Scientist: How does a nanobody grip a site that mixes greasy helix surfaces, charged arginines and a loop of small polar residues? The target is a STAS/SEC14 domain-containing protein from Chloroflexota.

Target: MPVTLELIENGRVLSVTFIDPWAMSDALSLFPELERIYNAAERPIHALIDARQSKLPSSGALRARESPAFKHPMSGHMAVVGAASVVRAVAETVFRLARFQRVTFFDTYEEGLAFLRTLLAQEAEASADSQATMNS

Starting nanobody, numbered sequentially: QVQLQESGGGLVQAGGSLRLSCKASGILLSLALTTWYRQAPGKERELVALILDNGRTYTVDSVKGRFTISRDNVQNTVYLEMNNLKPEDTAVYYCNAESAATGDDYWGQGTQVTVSS

Computed backbone of the complex, before any changes:
Amino acid sequence: MPVTLELIENGRVLSVTFIDPWAMSDALSLFPELERIYNAAERPIHALIDARQSKLPSSGALRARESPAFKHPMSGHMAVVGAASVVRAVAETVFRLARFQRVTFFDTYEEGLAFLRTLLAQEAEASADSQATMNS
Amino acid sequence: QVQLQESGGGLVQAGGSLRLSCKASGILLSLALTTWYRQAPGKERELVALILDNGRTYTVDSVKGRFTISRDNVQNTVYLEMNNLKPEDTAVYYCNAESAATGDDYWGQGTQVTVSS
Repeated sequence: MPVTLELIENGRVLSVTFIDPWAMSDALSLFPELERIYNAAERPIHALIDARQSKLPSSGALRARESPAFKHPMSGHMAVVGAASVVRAVAETVFRLARFQRVTFFDTYEEGLAFLRTLLAQEAEASADSQATMNS
Repeated sequence: QVQLQESGGGLVQAGGSLRLSCKASGILLSLALTTWYRQAPGKERELVALILDNGRTYTVDSVKGRFTISRDNVQNTVYLEMNNLKPEDTAVYYCNAESAATGDDYWGQGTQVTVSS
């Protein structure tokens, strides 16, 4: 499976891993599953995009702009890790065409995951504050 | 109705230069991701250089400093300027354009570049 999905962090982060060689059709085939995951979500689900072993697909990269990860109301922030310079350049074009701004690039997997964990901690604090207000 | 026509290939001595052209009709290359690929006999097609719709460019390491991609928006043409050519650059060179507007991509028929020692 050259493109794989895994829910991590208790279902709050979608880990997507690209291993070369992969085709755009491999990524497009995951869109229905992404849609189902987001439709069932109660809170935004963040994404960790592992591009450490990825090259560009041979064609069709701009089709990625229709991904539920950019369009769905329950999509959260996207952390992209280890993207080579050409992969990042094309990805930035995809994000611009999709009007998607909730993305940060990191050199390492550990940095990207730590960033998403910080977002999850902030969300948990905000929920706790809201519950405390209701109880008071 | 979209057509990409490559030209400028041919036979050249090692150390020589060629300029490839990819002229488009039915698609605006200023609103496309345009990529030059090459394919040598018995090898897989490989990316050589690309130019984004905003004009930024990328060239693979094996040709960096020797090949330059550029675009003329008035002529609706993308170029690949190839200098200091080596026998390993021998291949059929293909132009691909992927429309930002539709997501469809299109290929030219290719142009042969042959570099003799």

Colleague: It must cover the hydrophobic surface while finding partners for the polar groups it buries. Nothing here has been made or assayed, so structures and outcomes alike are computed. Each variant is compared with the reference, the best design so far.

Scientist: Binder N54 in CDR2 has no steady contact, and T102 in CDR3 grazes target R65. I'm curious whether N54W/T102W holds the target more firmly than the start.

Colleague: No, less firmly, by prediction. W54 only brushes target T93 and R96, and W102 brushes R65, so the added bulk apparently finds little to cover.

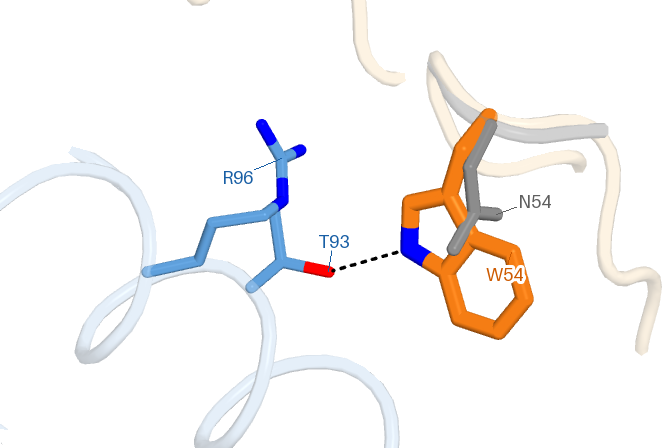
N54W near target T93 and R96, with the old side chain gray, the new orange and target residues blue. Throughout, dashed lines are the polar contacts of just the one model drawn; the text counts only contacts that most of the models share.

Scientist: In CDR3, S99 skims target L62 and R65, and D105 skims S59. Is S99K/D105W an improvement or a regression?

Colleague: Neither; predicted binding is on par, and the reference stays. W105 rests against target S59 and G60, while K99 hardly reaches L62. The extra packing brings no evident gain.

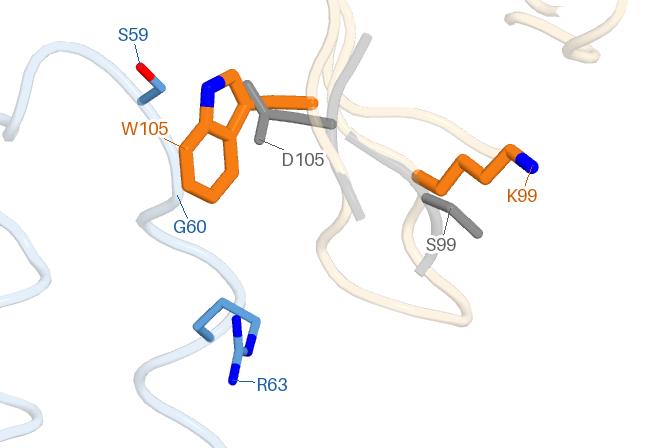
S99K/D105W with target S59, G60 and R63.

Scientist: Binder Y58 in CDR2 lies against target V86. A100 in CDR3 contacts target L97 and hydrogen-bonds to R65 through its backbone. Does Y58R/A100V weaken binding?

Colleague: No, it is predicted to strengthen it, and becomes the reference. R58 hydrogen-bonds to target S85 and lies along S85, V86 and A89, while V100 keeps alanine's contacts. In the framework, binder L47 gains packing on target P57 and V86, and Y37 shifts its hydrogen bond from target S58 to S59. Arginine's long stem and polar tip plausibly suit this helix, though either edit could contribute.

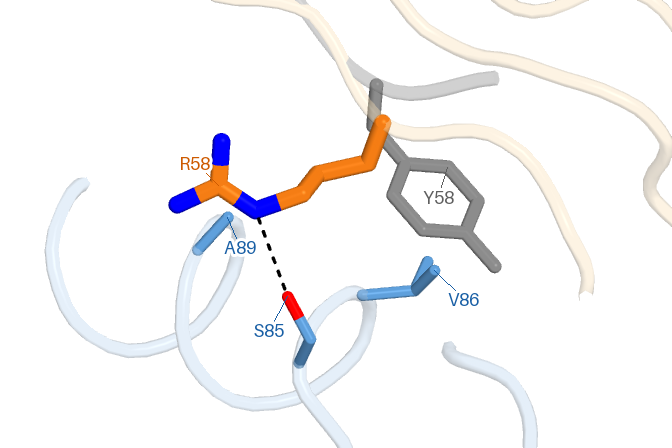
Y58R beside target S85, V86 and A89.

Scientist: R58H/D104E replaces that arginine and a CDR3 aspartate that grazes target R63. Does it improve binding?

Colleague: No, modelled binding is worse. H58 still covers target V86 and A89 but misses the S85 hydrogen bond, and E104 has no steady partner. The framework's hydrogen bond to target S59 and packing on P57 also go. Histidine may lack the reach.

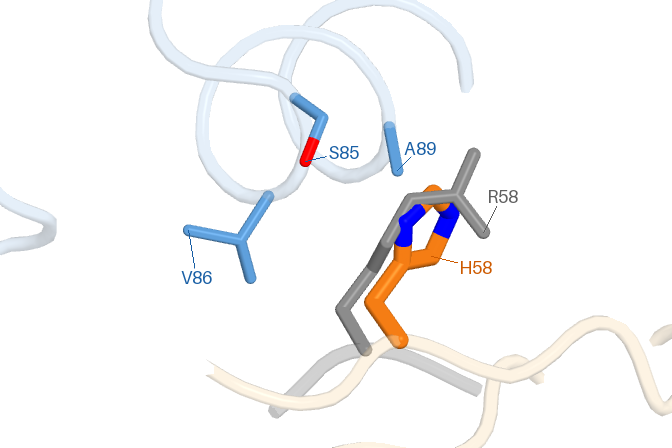
R58H beside target S85, V86 and A89.

Scientist: In CDR2, D53 forms a salt bridge with target R96, and T59 brushes V86. Does D53Q/T59Y retain, exceed or fall short of the reference's binding?

Colleague: It falls short in the prediction. Q53 only skims target T93 and R96, and Y59 still just brushes V86. Losing the charge pair is the likelier cause, since glutamine is neutral.

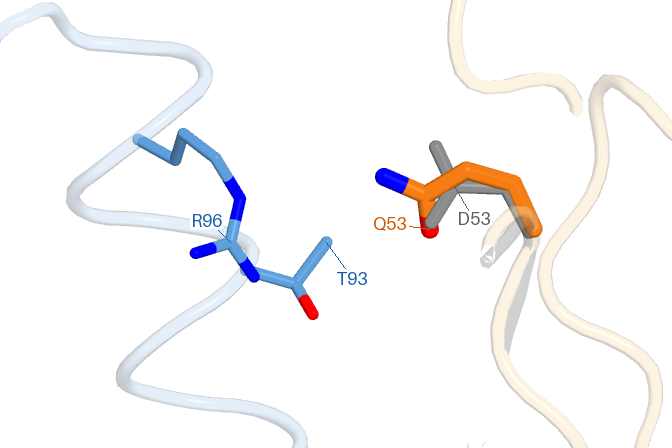
D53Q near target T93 and R96.

Scientist: Binder L33 in CDR1 sits against target L62 and V90, and R58 lines S85, V86 and A89. Is L33Q/R58G an upgrade?

Colleague: No, a large predicted downgrade. Q33 keeps target L62 but loses V90, and G58 scarcely meets V86. Framework L47 and W107 also lose packing. Thinning two hydrophobic contacts together probably explains the drop.

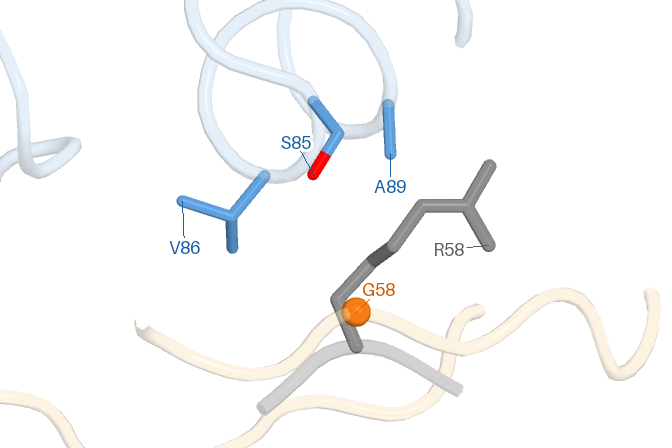
R58G beside target S85, V86 and A89.

Scientist: R58E/G103F reverses the charge beside target S85 and replaces a CDR3 glycine that grazes target L62, R63 and R65. Is the target held more firmly?

Colleague: No, about as firmly in the model, so the reference stands. E58 reproduces arginine's contacts, suggesting that reach and hydrogen bonding matter more than charge. F103 leans on target L62 and R65, and binder R56 gains a salt bridge with target E92, but binder V100 and A101 lose their backbone bonds to R65. These changes may cancel.

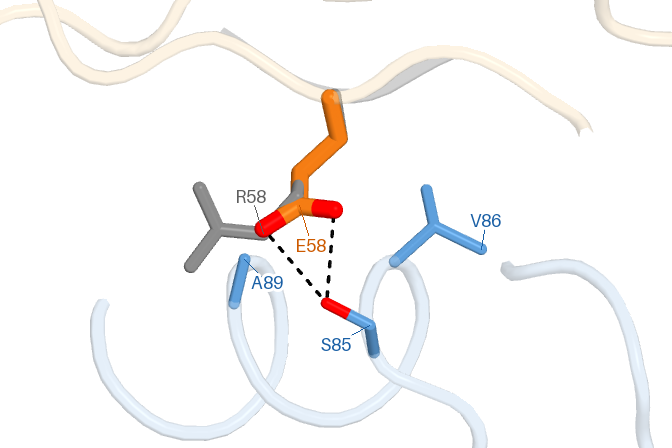
R58E beside target S85, V86 and A89.

Scientist: G103A/D105E changes that same glycine, plus D105, which in the current reference forms a salt bridge with target R63. Improvement or regression?

Colleague: A predicted improvement, and the new reference. A103 nestles against target L62 and R63. E105 gives up the salt bridge but lies against target S59, hydrogen-bonding to it and to the G60 backbone. Each slightly longer side chain seems to close a gap, though their shares can't be separated.

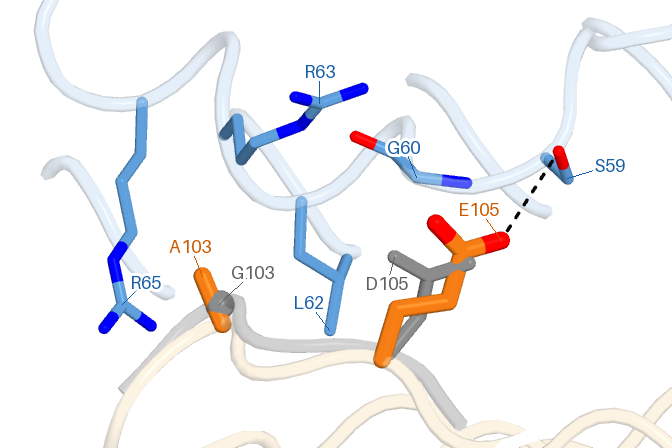
G103A/D105E with target S59, G60, L62, R63 and R65.

Scientist: Binder L33 covers target L62 and V90, while the backbone of A101 in CDR3 bonds to target R65. Does L33G/A101L weaken binding?

Colleague: Yes, the model says it does. L101 keeps the backbone bond, but G33 makes no steady contact, which probably leaves the hydrophobic patch poorly covered.

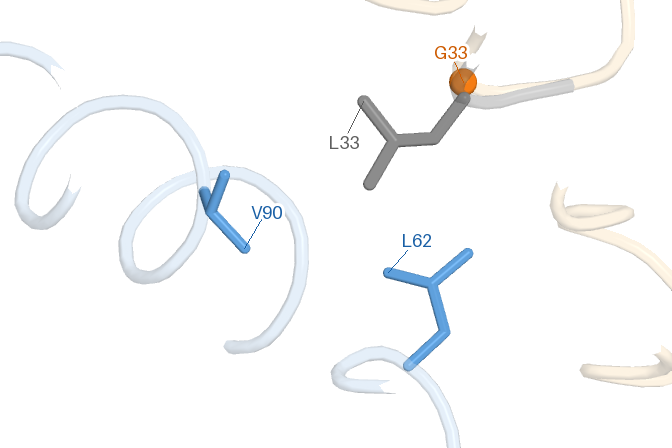
L33G near target L62 and V90.

Scientist: Binder L50 in CDR2 presses on target V86, which R58 also covers while bonding to S85. Does L50D/R58Y improve binding?

Colleague: No, predicted binding is far worse. D50 hardly touches target V86 and V90. Y58 contacts target L56 and V86 without the S85 bond, and binder L33 slips off V90. Tyrosine was workable in the starting design, so I suspect the carboxylate, which is costly to bury beside valines.

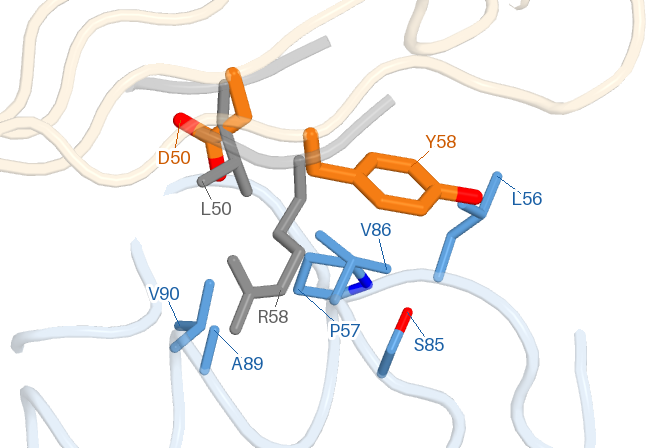
L50D/R58Y with target L56, P57, S85, V86, A89 and V90.

Scientist: Binder L52 in CDR2 skims target A89 and T93, and E105 bonds to S59 and G60. Does L52T/E105R retain, exceed or fall short of the reference's binding?

Colleague: It is expected to retain it, and the reference is unchanged. T52 skims the same residues. R105 contacts target G60 but loses the hydrogen bonds and sits near the like-charged R63, while binder Y37 and W107 lose packing on S59. The contacts don't explain why this costs so little.

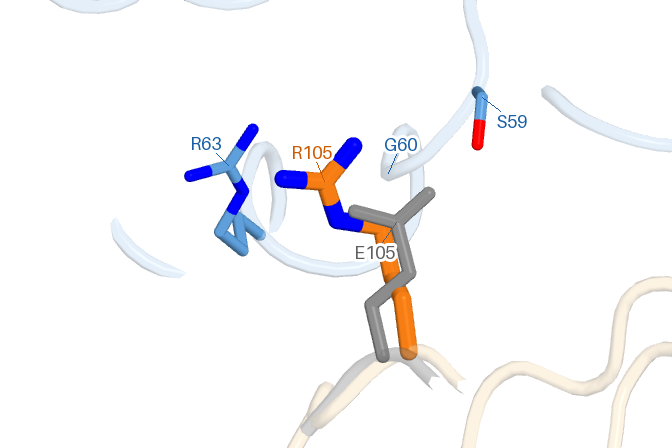
E105R near target S59, G60 and R63.

Scientist: Binder V100 touches target L97 and bonds to R65 through its backbone, while A103 sits against L62 and R63. Is V100N/A103S an upgrade?

Colleague: Yes, a predicted upgrade that becomes the reference. N100 keeps valine's contacts. S103 preserves the packing and adds hydrogen bonds to target R65 and the L62 backbone, although binder L47 and R58 lose some packing. The small hydroxyl is the likelier contributor, but neither edit appears alone.

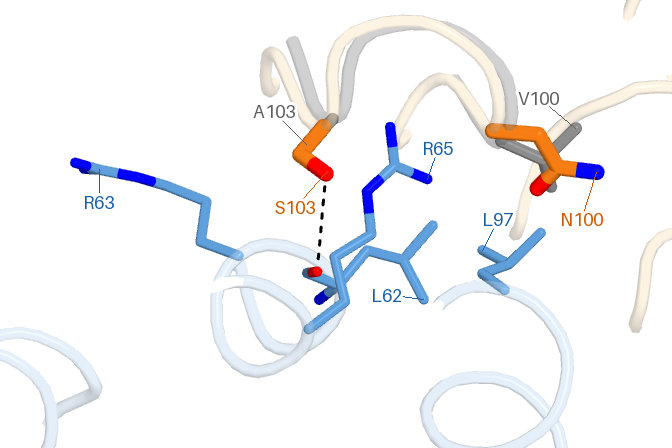
V100N/A103S with target L62, R63, R65 and L97.

Scientist: Binder E98 in CDR3 lies against target G60 and L62, hydrogen-bonding to the backbone from G60 to L62. L33 covers L62 and V90. Does L33F/E98Y hold the target more firmly?

Colleague: No, far less firmly by prediction, and no reliable binding arrangement emerges. Two rings may crowd target L62, and tyrosine cannot mimic a carboxylate accepting bonds from backbone amides, but that is inference.

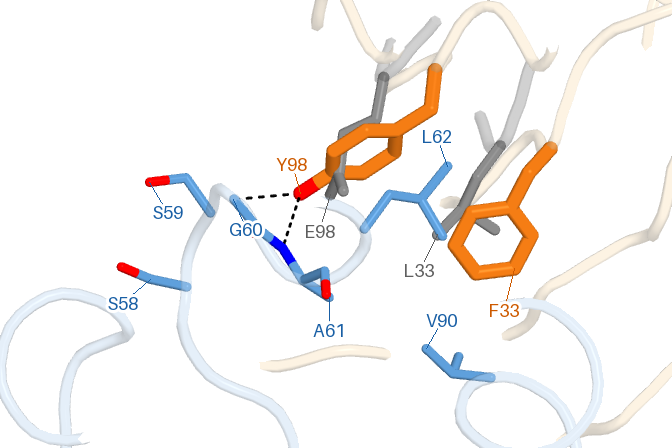
L33F/E98Y with target S58, S59, G60, A61, L62 and V90.

Scientist: Binder N100 meets target R65 and L97, and E105 bonds to S59 and G60. Is N100K/E105A an improvement or a regression?

Colleague: A large computed regression. K100 keeps the backbone bond and the L97 contact, while A105 has no steady partner. Lysine near target R65 may be unfavorable, or alanine may leave the loop uncovered. Lost hydrogen bonds alone seem insufficient, since the R105 variant lacks them too.

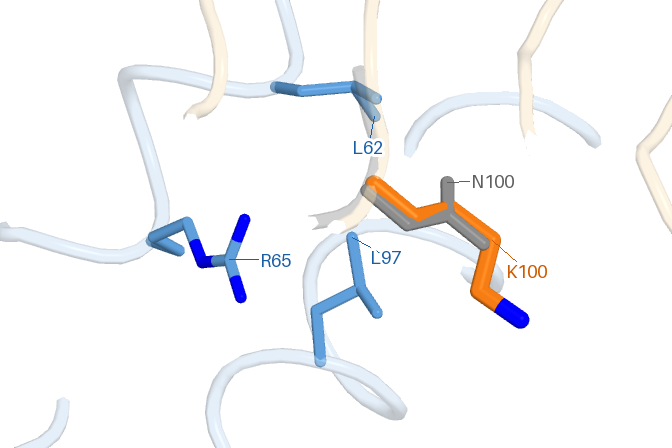
N100K near target L62, R65 and L97.

Scientist: L33R/L52R replaces the leucine on target L62 and V90 and the one skimming A89 and T93. Does it weaken binding?

Colleague: Yes, severely in the prediction, and the model cannot place the binder with confidence. Bulky positive side chains probably fit poorly on this largely nonpolar surface.

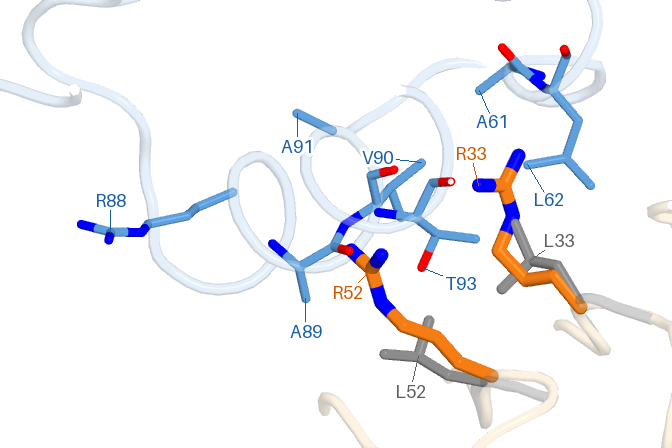
L33R/L52R laid onto the earlier design's pose, with target A61, L62, R88, A89, V90, A91 and T93.

Scientist: Which design comes out best overall?

Colleague: The one carrying Y58R/A100N/G103S/D105E relative to the start. Its predicted binding is far better, and its interface is modelled with confidence.

Final nanobody: QVQLQESGGGLVQAGGSLRLSCKASGILLSLALTTWYRQAPGKERELVALILDNGRTRTVDSVKGRFTISRDNVQNTVYLEMNNLKPEDTAVYYCNAESNATSDEYWGQGTQVTVSS

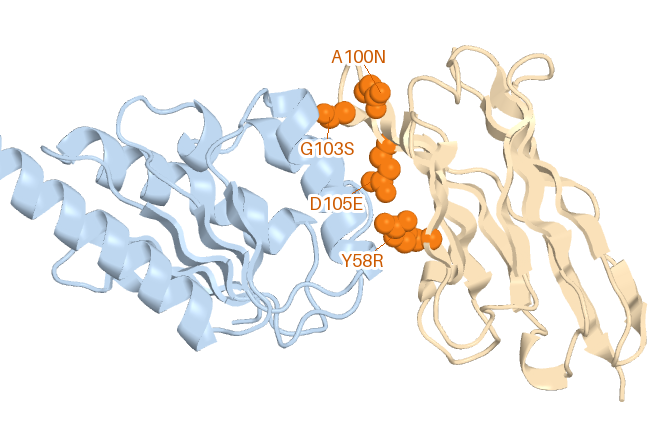
The final complex, with target pale blue, binder pale orange and side chains that differ from the start as orange spheres.

Scientist: So what does this target want from a binder?

Colleague: The predictions favor leucines at binder positions 33 and 50 over target L62, V86 and V90, D53 paired with target R96, and a long hydrogen-bonding side chain at 58 reaching target S85. Along the target's loop, they favor E98 bonding to the backbone, with framework Y37, L47 and W107 alongside. Glutamate suits binder position 105, though other large residues seem tolerated. Near target R65, they favor backbone bonds from binder positions 100 and 101, a neutral residue at 100 and serine at 103.

They disfavor charge on the hydrophobic patch, glycine at 33 or 58, neutralizing D53, rings at both 33 and 98, and tryptophans at the barely engaged 54 and 102. Because the edits come in pairs, each single-position preference remains an inference.